# Edits to a minibinder against a BRCT domain-containing protein

The target was a BRCT domain-containing protein from Secundilactobacillus.

Target sequence: MSVDLKQCEVVFTGQLESMTRQQAMDLSQLCGAKPKSQVTKQTHFVIVGKVEKTFNEPLTTRKLNANVPVVTESEFLAWCGLVLTQRAHILDRNSTFKSYM

Starting binder sequence: GDDDDDDVFRAFDRAERDLLALIDDDDDDDDDDDAVAALKRQLKRDIRELFRELKRYAKRKGPKYLTDILGIIYKVLKHYVRSRLRRAKRAAKS

Modelled complex:
Amino acid sequence: MSVDLKQCEVVFTGQLESMTRQQAMDLSQLCGAKPKSQVTKQTHFVIVGKVEKTFNEPLTTRKLNANVPVVTESEFLAWCGLVLTQRAHILDRNSTFKSYM
Amino acid sequence: GDDDDDDVFRAFDRAERDLLALIDDDDDDDDDDDAVAALKRQLKRDIRELFRELKRYAKRKGPKYLTDILGIIYKVLKHYVRSRLRRAKRAAKS
């Protein structure tokens, strides 16, 4: 509702409170997003941690982040919970939960 | 081998049990609304079905594939359950 990351290219920036960056990328991919390591012009959302102060960020990445919509860690987690519960509920009869994860 | 698989599935069962208990222990008011009670039943069913699917998936792919993110799955579901129940209770009291 407020955010839907299905099939969206997402980049995690800063320090997440709940998980490592790799765990977040794995979880996002399990839920149907397309995690990437760097912000580009194709990036749909940047998911930001609560305590992030990145040193030596490239100027290009910093500028792209300013133009790319931001999703908080809490909003990301809410989306993941919705997907997990809906996919289990919806997929029970059809067994279509077949991600590579 | 197989002994490691049993330990991972026990971890899945513990996570599921803790989430179900979270729903059962959510008792802010003595008189739950019928819609809230129905949501609690639906959430428990969804959680049981999800963990059945996760265990089937782990059997095909190997349980270690999901072990690294099991704790994160638990945290996500805990947040989601609390958020859904809080919203439903506010709606019932309006």
């Amino acid at each position: 509702m407020s955010v839907d990351l299905k099939q969206c290219e997402v980049v995690f920036t800063g320090q997440l409170e709940s998980m490592t960056r790799q765990q977040a990328m794995d979880l996002s991919q399990l839920c149907g997003a397309k995690p990437k390591s760097q912000v580009t012009k194709q990036t749909h959302f940047v998911i930001v941690g609560k305590v992030e102060k990145t040193f030596n960020e490239p100027l290009t990445t910093r500028k792209l982040n300013a133009n790319v919509p931001v999703v908080t860690e809490s909003e990301f987690l809410a989306w993941c919970g919705l997907v997990l519960t809906q996919r289990a509920h919806i997929l029970d009869r059809n067994s279509t939960f077949k991600s590579y994860m | 081998g197989d002994d490691d698989d049993d330990d991972v599935f026990r971890a899945f069962d513990r996570a599921e049990r803790d989430l179900l208990a979270l729903i059962d222990d959510d008792d802010d008011d003595d008189d739950d609304d019928d819609a809230v009670a129905a949501l609690k039943r639906q959430l428990k069913r969804d959680i049981r079905e999800l963990f059945r699917e996760l265990k089937r998936y782990a059997k095909r792919k190997g349980p270690k594939y999901l072990t690294d993110i099991l704790g994160i799955i638990y945290k996500v579901l805990k947040h989601y359950v609390r958020s859904r129940l809080r919203r439903a209770k506010r709606a019932a009291k309006s």

All structures and effects on binding were computed rather than measured.

## 1. Tyr65Lys, Ile73Asn and Lys75His

The first variant changed three residues in binder helix 3, where Tyr65, Ile73 and Lys75 grazed target Met101, Leu84 and Ser18, respectively. It ranked worse than the starting design and could not be placed reliably on the target. Replacing two hydrophobic side chains may have hurt, but no single edit could be blamed.

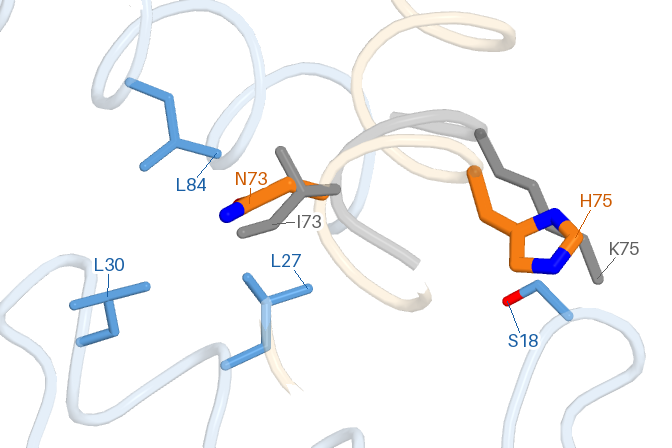
Ile73Asn and Lys75His near target Ser18 and Leu84, with old side chains gray, new ones orange and target residues blue. Here and below, any dashes link polar atoms that lie close in one sampled model; some don't hold up in repeat predictions, and the text doesn't count them.

## 2. Asp46Ser, Glu49Tyr and Ile72His

In binder helix 2, Asp46 and Glu49 brushed target Thr85 and His89, respectively, while Ile72 in helix 3 lay against target Met19 and Gln23. The modelled interface deteriorated, leaving the starting design as the running best. No dependable binding geometry emerged to explain why.

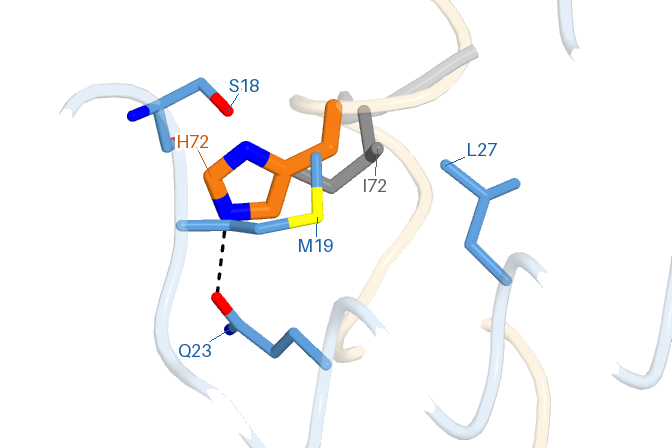
Ile72His with target Met19 and Gln23.

## 3. Ile72Ala

This edit shortened the binder side chain that met target Met19 and Gln23. The variant ranked better and became the running best. Ala72 retained the Met19 contact, and binder Ile69 gained one with target Asp26. A smaller side chain probably let helix 3 settle more comfortably against the target.

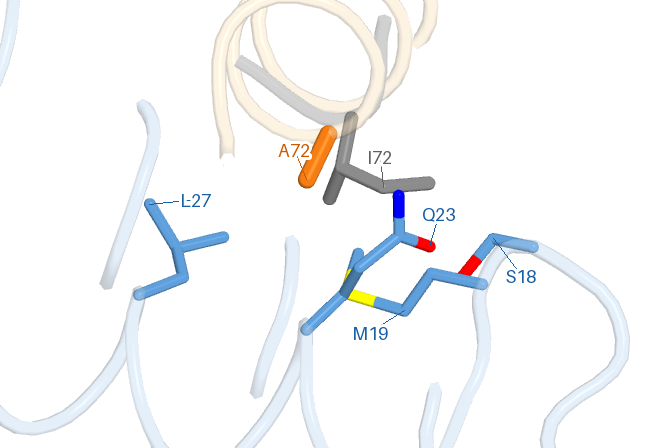
Ile72Ala with target Met19 and Gln23.

## 4. Arg56Asn

Arg56, in binder helix 2, made only marginal contact with target Asp92. Asparagine left the ranking about the same and was not kept. It had no persistent target partner, suggesting that the original contact had contributed little.

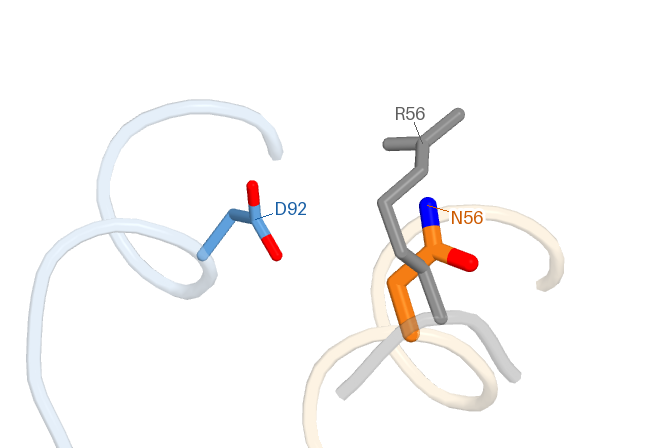
Arg56Asn beside target Asp92.

## 5. Arg60Lys

One turn further along, binder Arg60 formed a salt bridge with target Asp92. The lysine variant ranked about level with the running best, and arginine stayed. Lys60 kept the charge but lost the bridge, so this ion pair appeared dispensable.

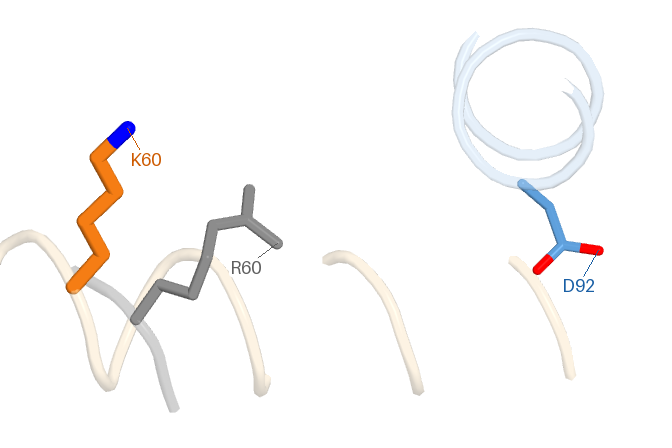
Arg60Lys beside target Asp92.

## 6. Leu50Thr

Leu50, in binder helix 2, rested against target Leu84 and Ala88. With threonine the modelled interface improved, and the edit was carried forward. Thr50 still touched Leu84 and also hydrogen-bonded to its backbone. Threonine offers both a methyl and a hydroxyl group, which probably suited this partly polar spot.

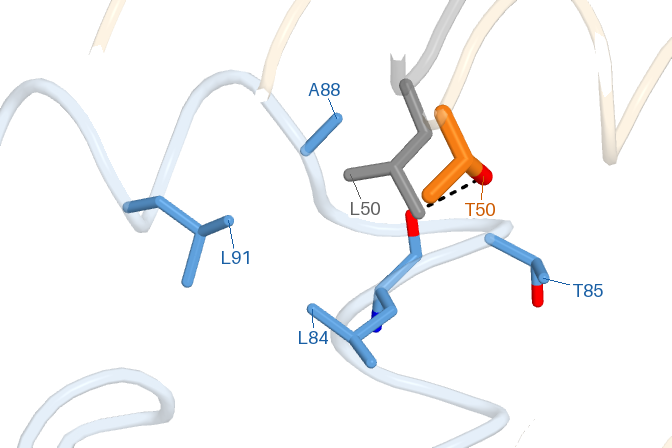
Leu50Thr with target Leu84 and Ala88.

## 7. Leu77Asn

Binder Leu77, in helix 3, also contacted target Leu84. Its replacement by asparagine ranked far worse and was discarded. The binder no longer took up a reliable position, plausibly because a polar amide is costly to bury against a leucine side chain.

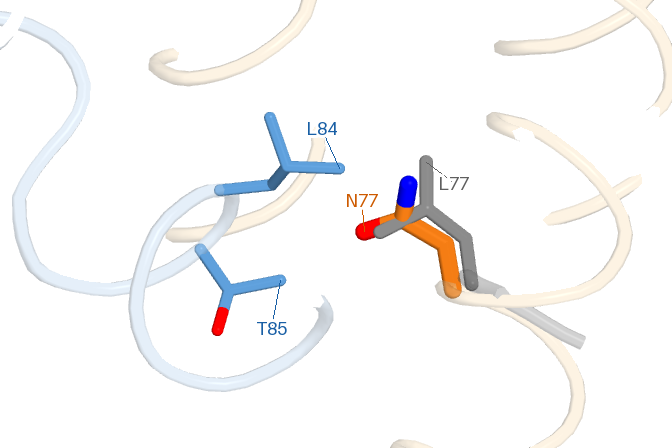
Binder Leu77Asn with target Leu84 and Thr85.

## 8. Ile69Met

Ile69, in binder helix 3, sat among target Gln23, Asp26, Leu27 and Leu30. Methionine made little difference to the ranking and was not adopted. Met69 retained only the Asp26 contact, and binder Arg60 lost its salt bridge to target Asp92. The contacts did not explain this tolerance.

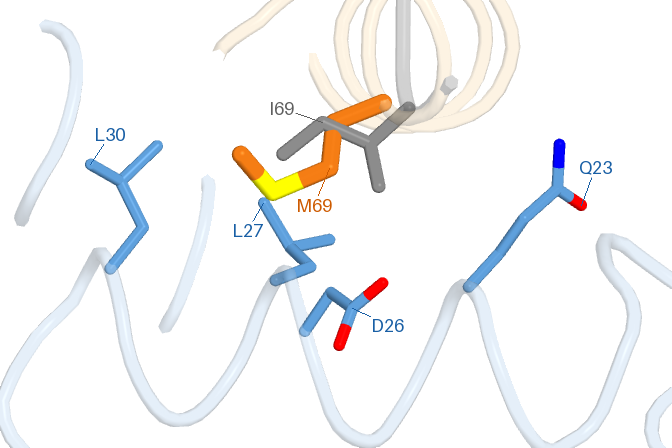
Ile69Met with target Gln23, Asp26, Leu27 and Leu30.

## 9. Asp25Glu, Gly71Pro and Ala91Arg

Binder Asp25, in helix 1, and Gly71 and Ala91, in helix 3, had no lasting contact with the target. The variant ranked better, and all three edits entered the running best. The new residues did not engage the target either, so contacts did not explain the gain. An effect on the binder's own shape was possible, but no edit was tested alone.

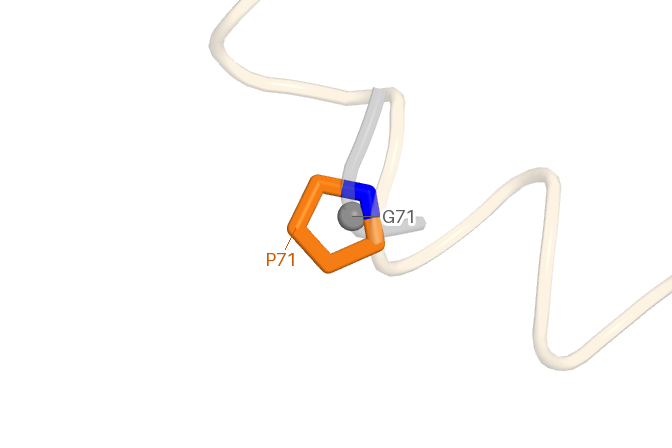
Gly71Pro, with no target residue close enough to draw.

## 10. Ala72Lys

A long, charged side chain replaced binder Ala72, which touched target Met19. The modelled interface deteriorated sharply, and alanine was retained. Lys72 contacted target Met19 and Gln23 and hydrogen-bonded to the backbone of target Ser18, while binder Leu54 and Ile73 reached target Leu30. However, binder Lys75 lost its hold on Ser18, and binder His79 left target Leu77. The extra bulk probably disturbed the seating of helix 3, outweighing the new contacts.

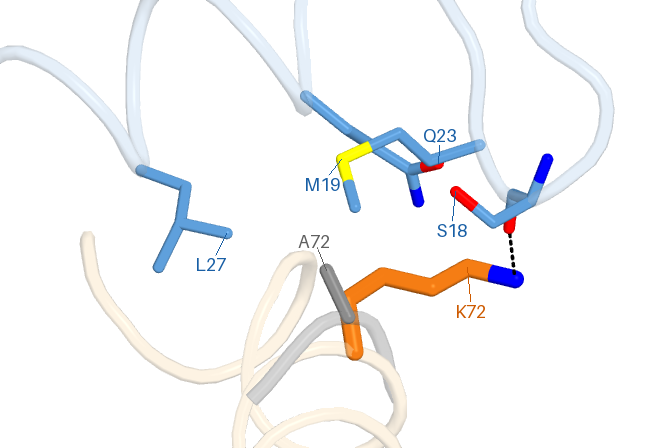
Ala72Lys with target Ser18, Met19 and Gln23.

## 11. Tyr57His

Tyr57, in binder helix 2, leaned on target Leu30 and Leu91. The ranking was essentially unchanged with histidine, so tyrosine stayed. The smaller ring reached only Leu30, implying that the Leu91 contact was not critical here.

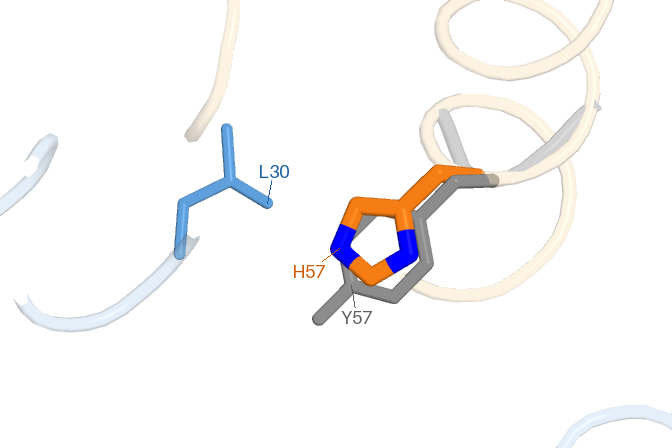
Tyr57His near target Leu30, with the old binder laid onto the new pose.

## 12. Thr50Leu, Ile69Leu and Ala72Val

Binder Thr50 touched target Leu84 and bonded to its backbone, Ile69 met target Gln23 and Asp26, and Ala72 met target Met19. Changing all three ranked worse, and none was kept. Leu50 held the Leu84 contact without the hydrogen bond, Leu69 added target Leu27, and Val72 added Gln23. Binder Tyr80 gained target Leu82, but binder Leu66 and His79 lost target Leu30 and Leu77, respectively. Reversing the edit at 50 and enlarging residue 72 were both plausible causes.

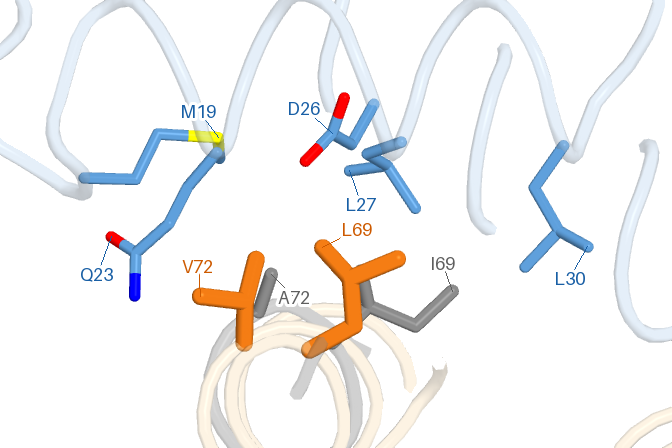
Ile69Leu and Ala72Val with target Met19, Gln23, Asp26 and Leu27.

## 13. Tyr57Arg

Arginine replaced the binder ring that spanned target Leu30 and Leu91. This variant ranked about the same as the running best and was set aside. Arg57 kept the Leu30 contact but brought its positive charge near target Arg87. Its aliphatic stem may have substituted adequately for a ring.

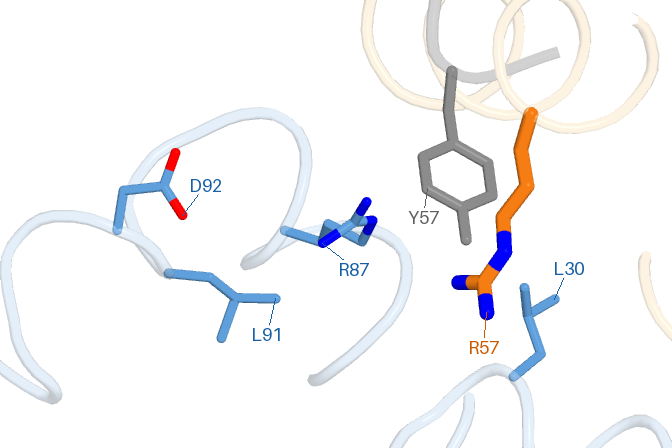
Tyr57Arg with target Leu30, Arg87 and Leu91.

## 14. Glu53Tyr, Ile69Leu and Lys75Ala

Glu53, in binder helix 2, touched target Ala88 and lay near the like charge of target Asp92. Binder Ile69 contacted target Gln23 and Asp26, and binder Lys75 lay against target Ser18, hydrogen-bonding to its backbone. The modelled interface improved, and all three edits were carried forward.

The binder shifted on the target. Tyr53 hydrogen-bonded to target Arg87 and nestled against it, Ala88 and Leu91. Leu69 added target Leu27, while Ala75 only skimmed Ser18. Binder Glu49 gained a hydrogen bond to target His89, though it now touched the similarly charged Asp92. Binder Thr50 lost both interactions with target Leu84, and binder Leu66 left target Leu30. Exchanging a repelled carboxylate for a hydrogen-bonding ring may have helped, but that edit was not isolated.

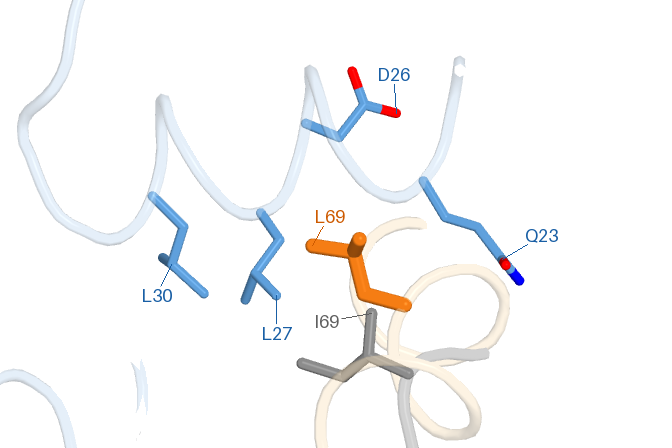
Ile69Leu with target Gln23, Asp26, Leu27 and Leu30.

## 15. Asp2Pro, Val8Ala and Lys44Leu

Binder Asp2 and Val8, in helix 1, and Lys44, in helix 2, lacked stable target partners. The ranking hardly moved, and the edits were dropped. Their replacements also lacked partners, which probably explained the indifference.

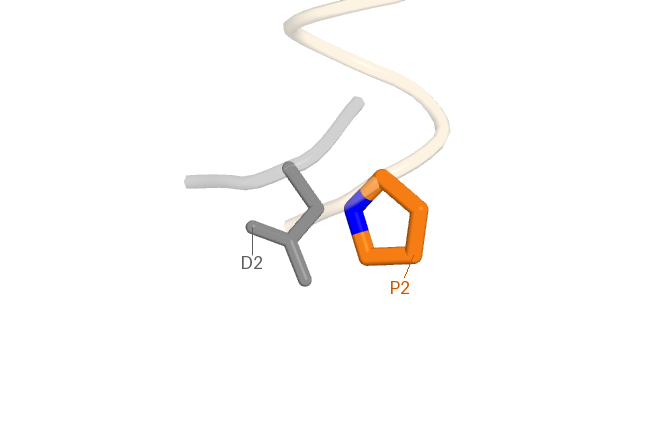
Asp2Pro, with no target residue within drawing range.

## 16. Ala75Gly

This edit removed the methyl group of binder Ala75, which lightly touched target Ser18. The variant ranked far worse, so alanine remained. Gly75 made no consistent contact. Binder Thr50 regained target Leu84, but binder Arg56 and Ala72 lost target Leu91 and Gln23, respectively, and binder His79 lost its hydrogen bond to target Ser74. Glycine's flexibility may have loosened helix 3, which would account for such scattered losses.

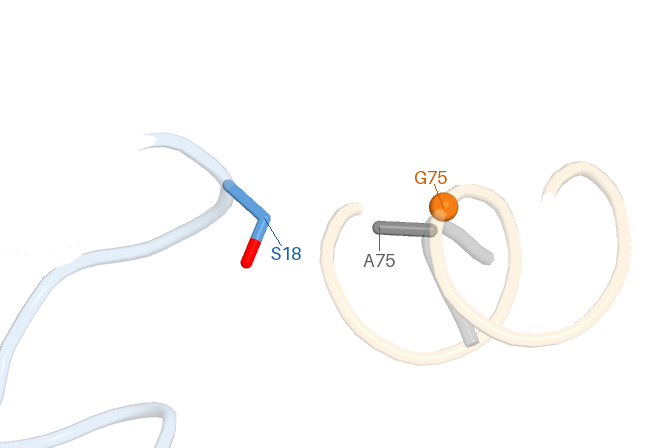
Ala75Gly beside target Ser18.

## 17. Lys61Arg

Lys61, in binder helix 2, had no regular contact with the target. Arginine produced no appreciable change in rank and was not retained. It found no partner either, so the exchange probably altered little.

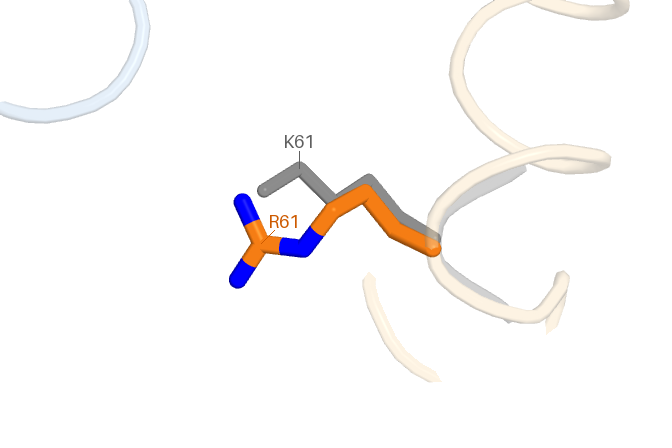
Lys61Arg, with no target residue near enough to show.

## 18. Asp4Glu, Ala21Arg and Arg56Val

Asp4 and Ala21, in binder helix 1, did not engage the target, whereas binder Arg56 now touched target Leu91 and hydrogen-bonded to target Ser95. The variant ranked roughly alongside the running best and did not replace it. Glu4 and Arg21 stayed unengaged, and Val56 met target Phe97, perhaps offsetting the lost arginine contacts.

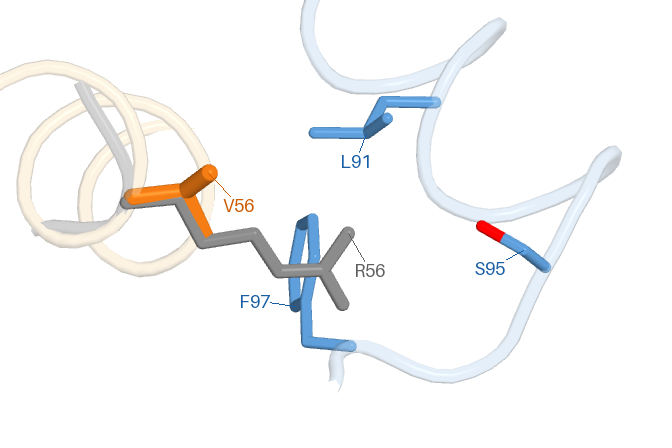
Arg56Val with target Leu91, Ser95 and Phe97.

## 19. Asp29Gly

Asp29 lay in a binder loop without sustained target contact. The ranking held steady with glycine, and the edit was not kept. Gly29 likewise had no partner, suggesting that this loop position mattered little.

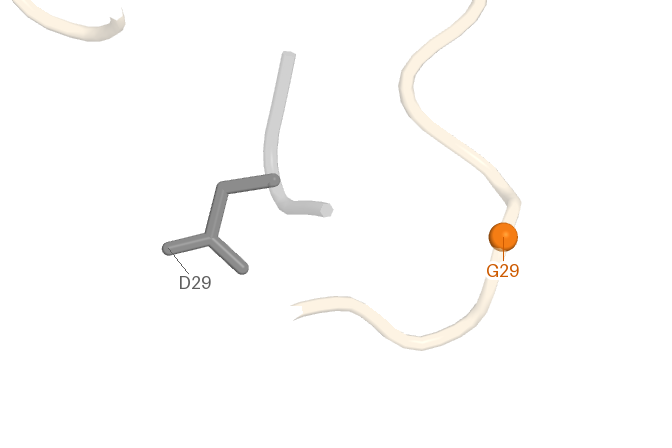
Asp29Gly, with the old binder laid onto the new pose and no target residue close enough to draw.

## Final design and predicted preferences

Variant 14 was the overall best, ranking far better than the start, with a confidently predicted interface. It carried Asp25Glu, Leu50Thr, Glu53Tyr, Ile69Leu, Gly71Pro, Ile72Ala, Lys75Ala and Ala91Arg.

Final binder sequence: GDDDDDDVFRAFDRAERDLLALIDEDDDDDDDDDAVAALKRQLKRDIRETFRYLKRYAKRKGPKYLTDLLPAIYAVLKHYVRSRLRRAKRRAKS

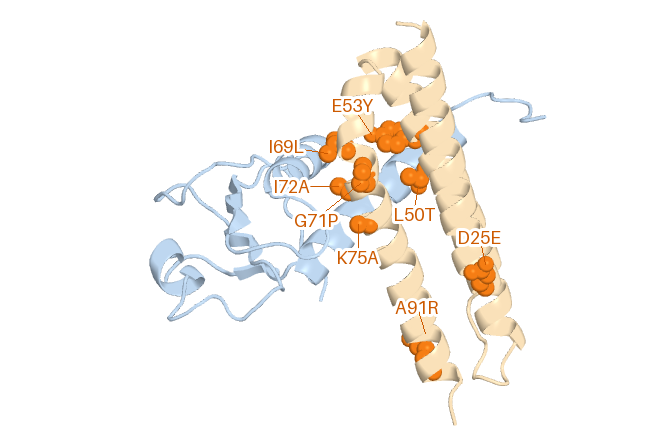
The final complex, with the target pale blue, the binder pale orange and side chains that differ from the start as orange spheres.

Two binder helices carried the modelled interface. On helix 2, Tyr53 covered target Arg87, Ala88 and Leu91, and Tyr57 met target Leu30. Binder Glu49, Arg52 and Arg56 made polar links to target His89, Asp92 and Ser95, respectively. On helix 3, Leu69 and Ala72 covered target Met19, Gln23, Asp26 and Leu27, and the backbone of binder Asp68 bonded to Gln23. Binder Val76, His79 and Tyr80 met target Cys80, Ser74 and Thr85, respectively.

The predictions favored a small residue at binder position 72, hydrophobic leucine at 77 and alanine over glycine at 75. They preferred threonine to leucine at 50, although its hydrogen bond did not survive the later shift. Tyr53, Leu69 and Ala75 were favored as a group, as were Glu25, Pro71 and Arg91, while positions 56, 57, 60 and 61 tolerated the replacements tried. The predictions argued most strongly against bulk at 72, a polar amide at 77 and glycine at 75.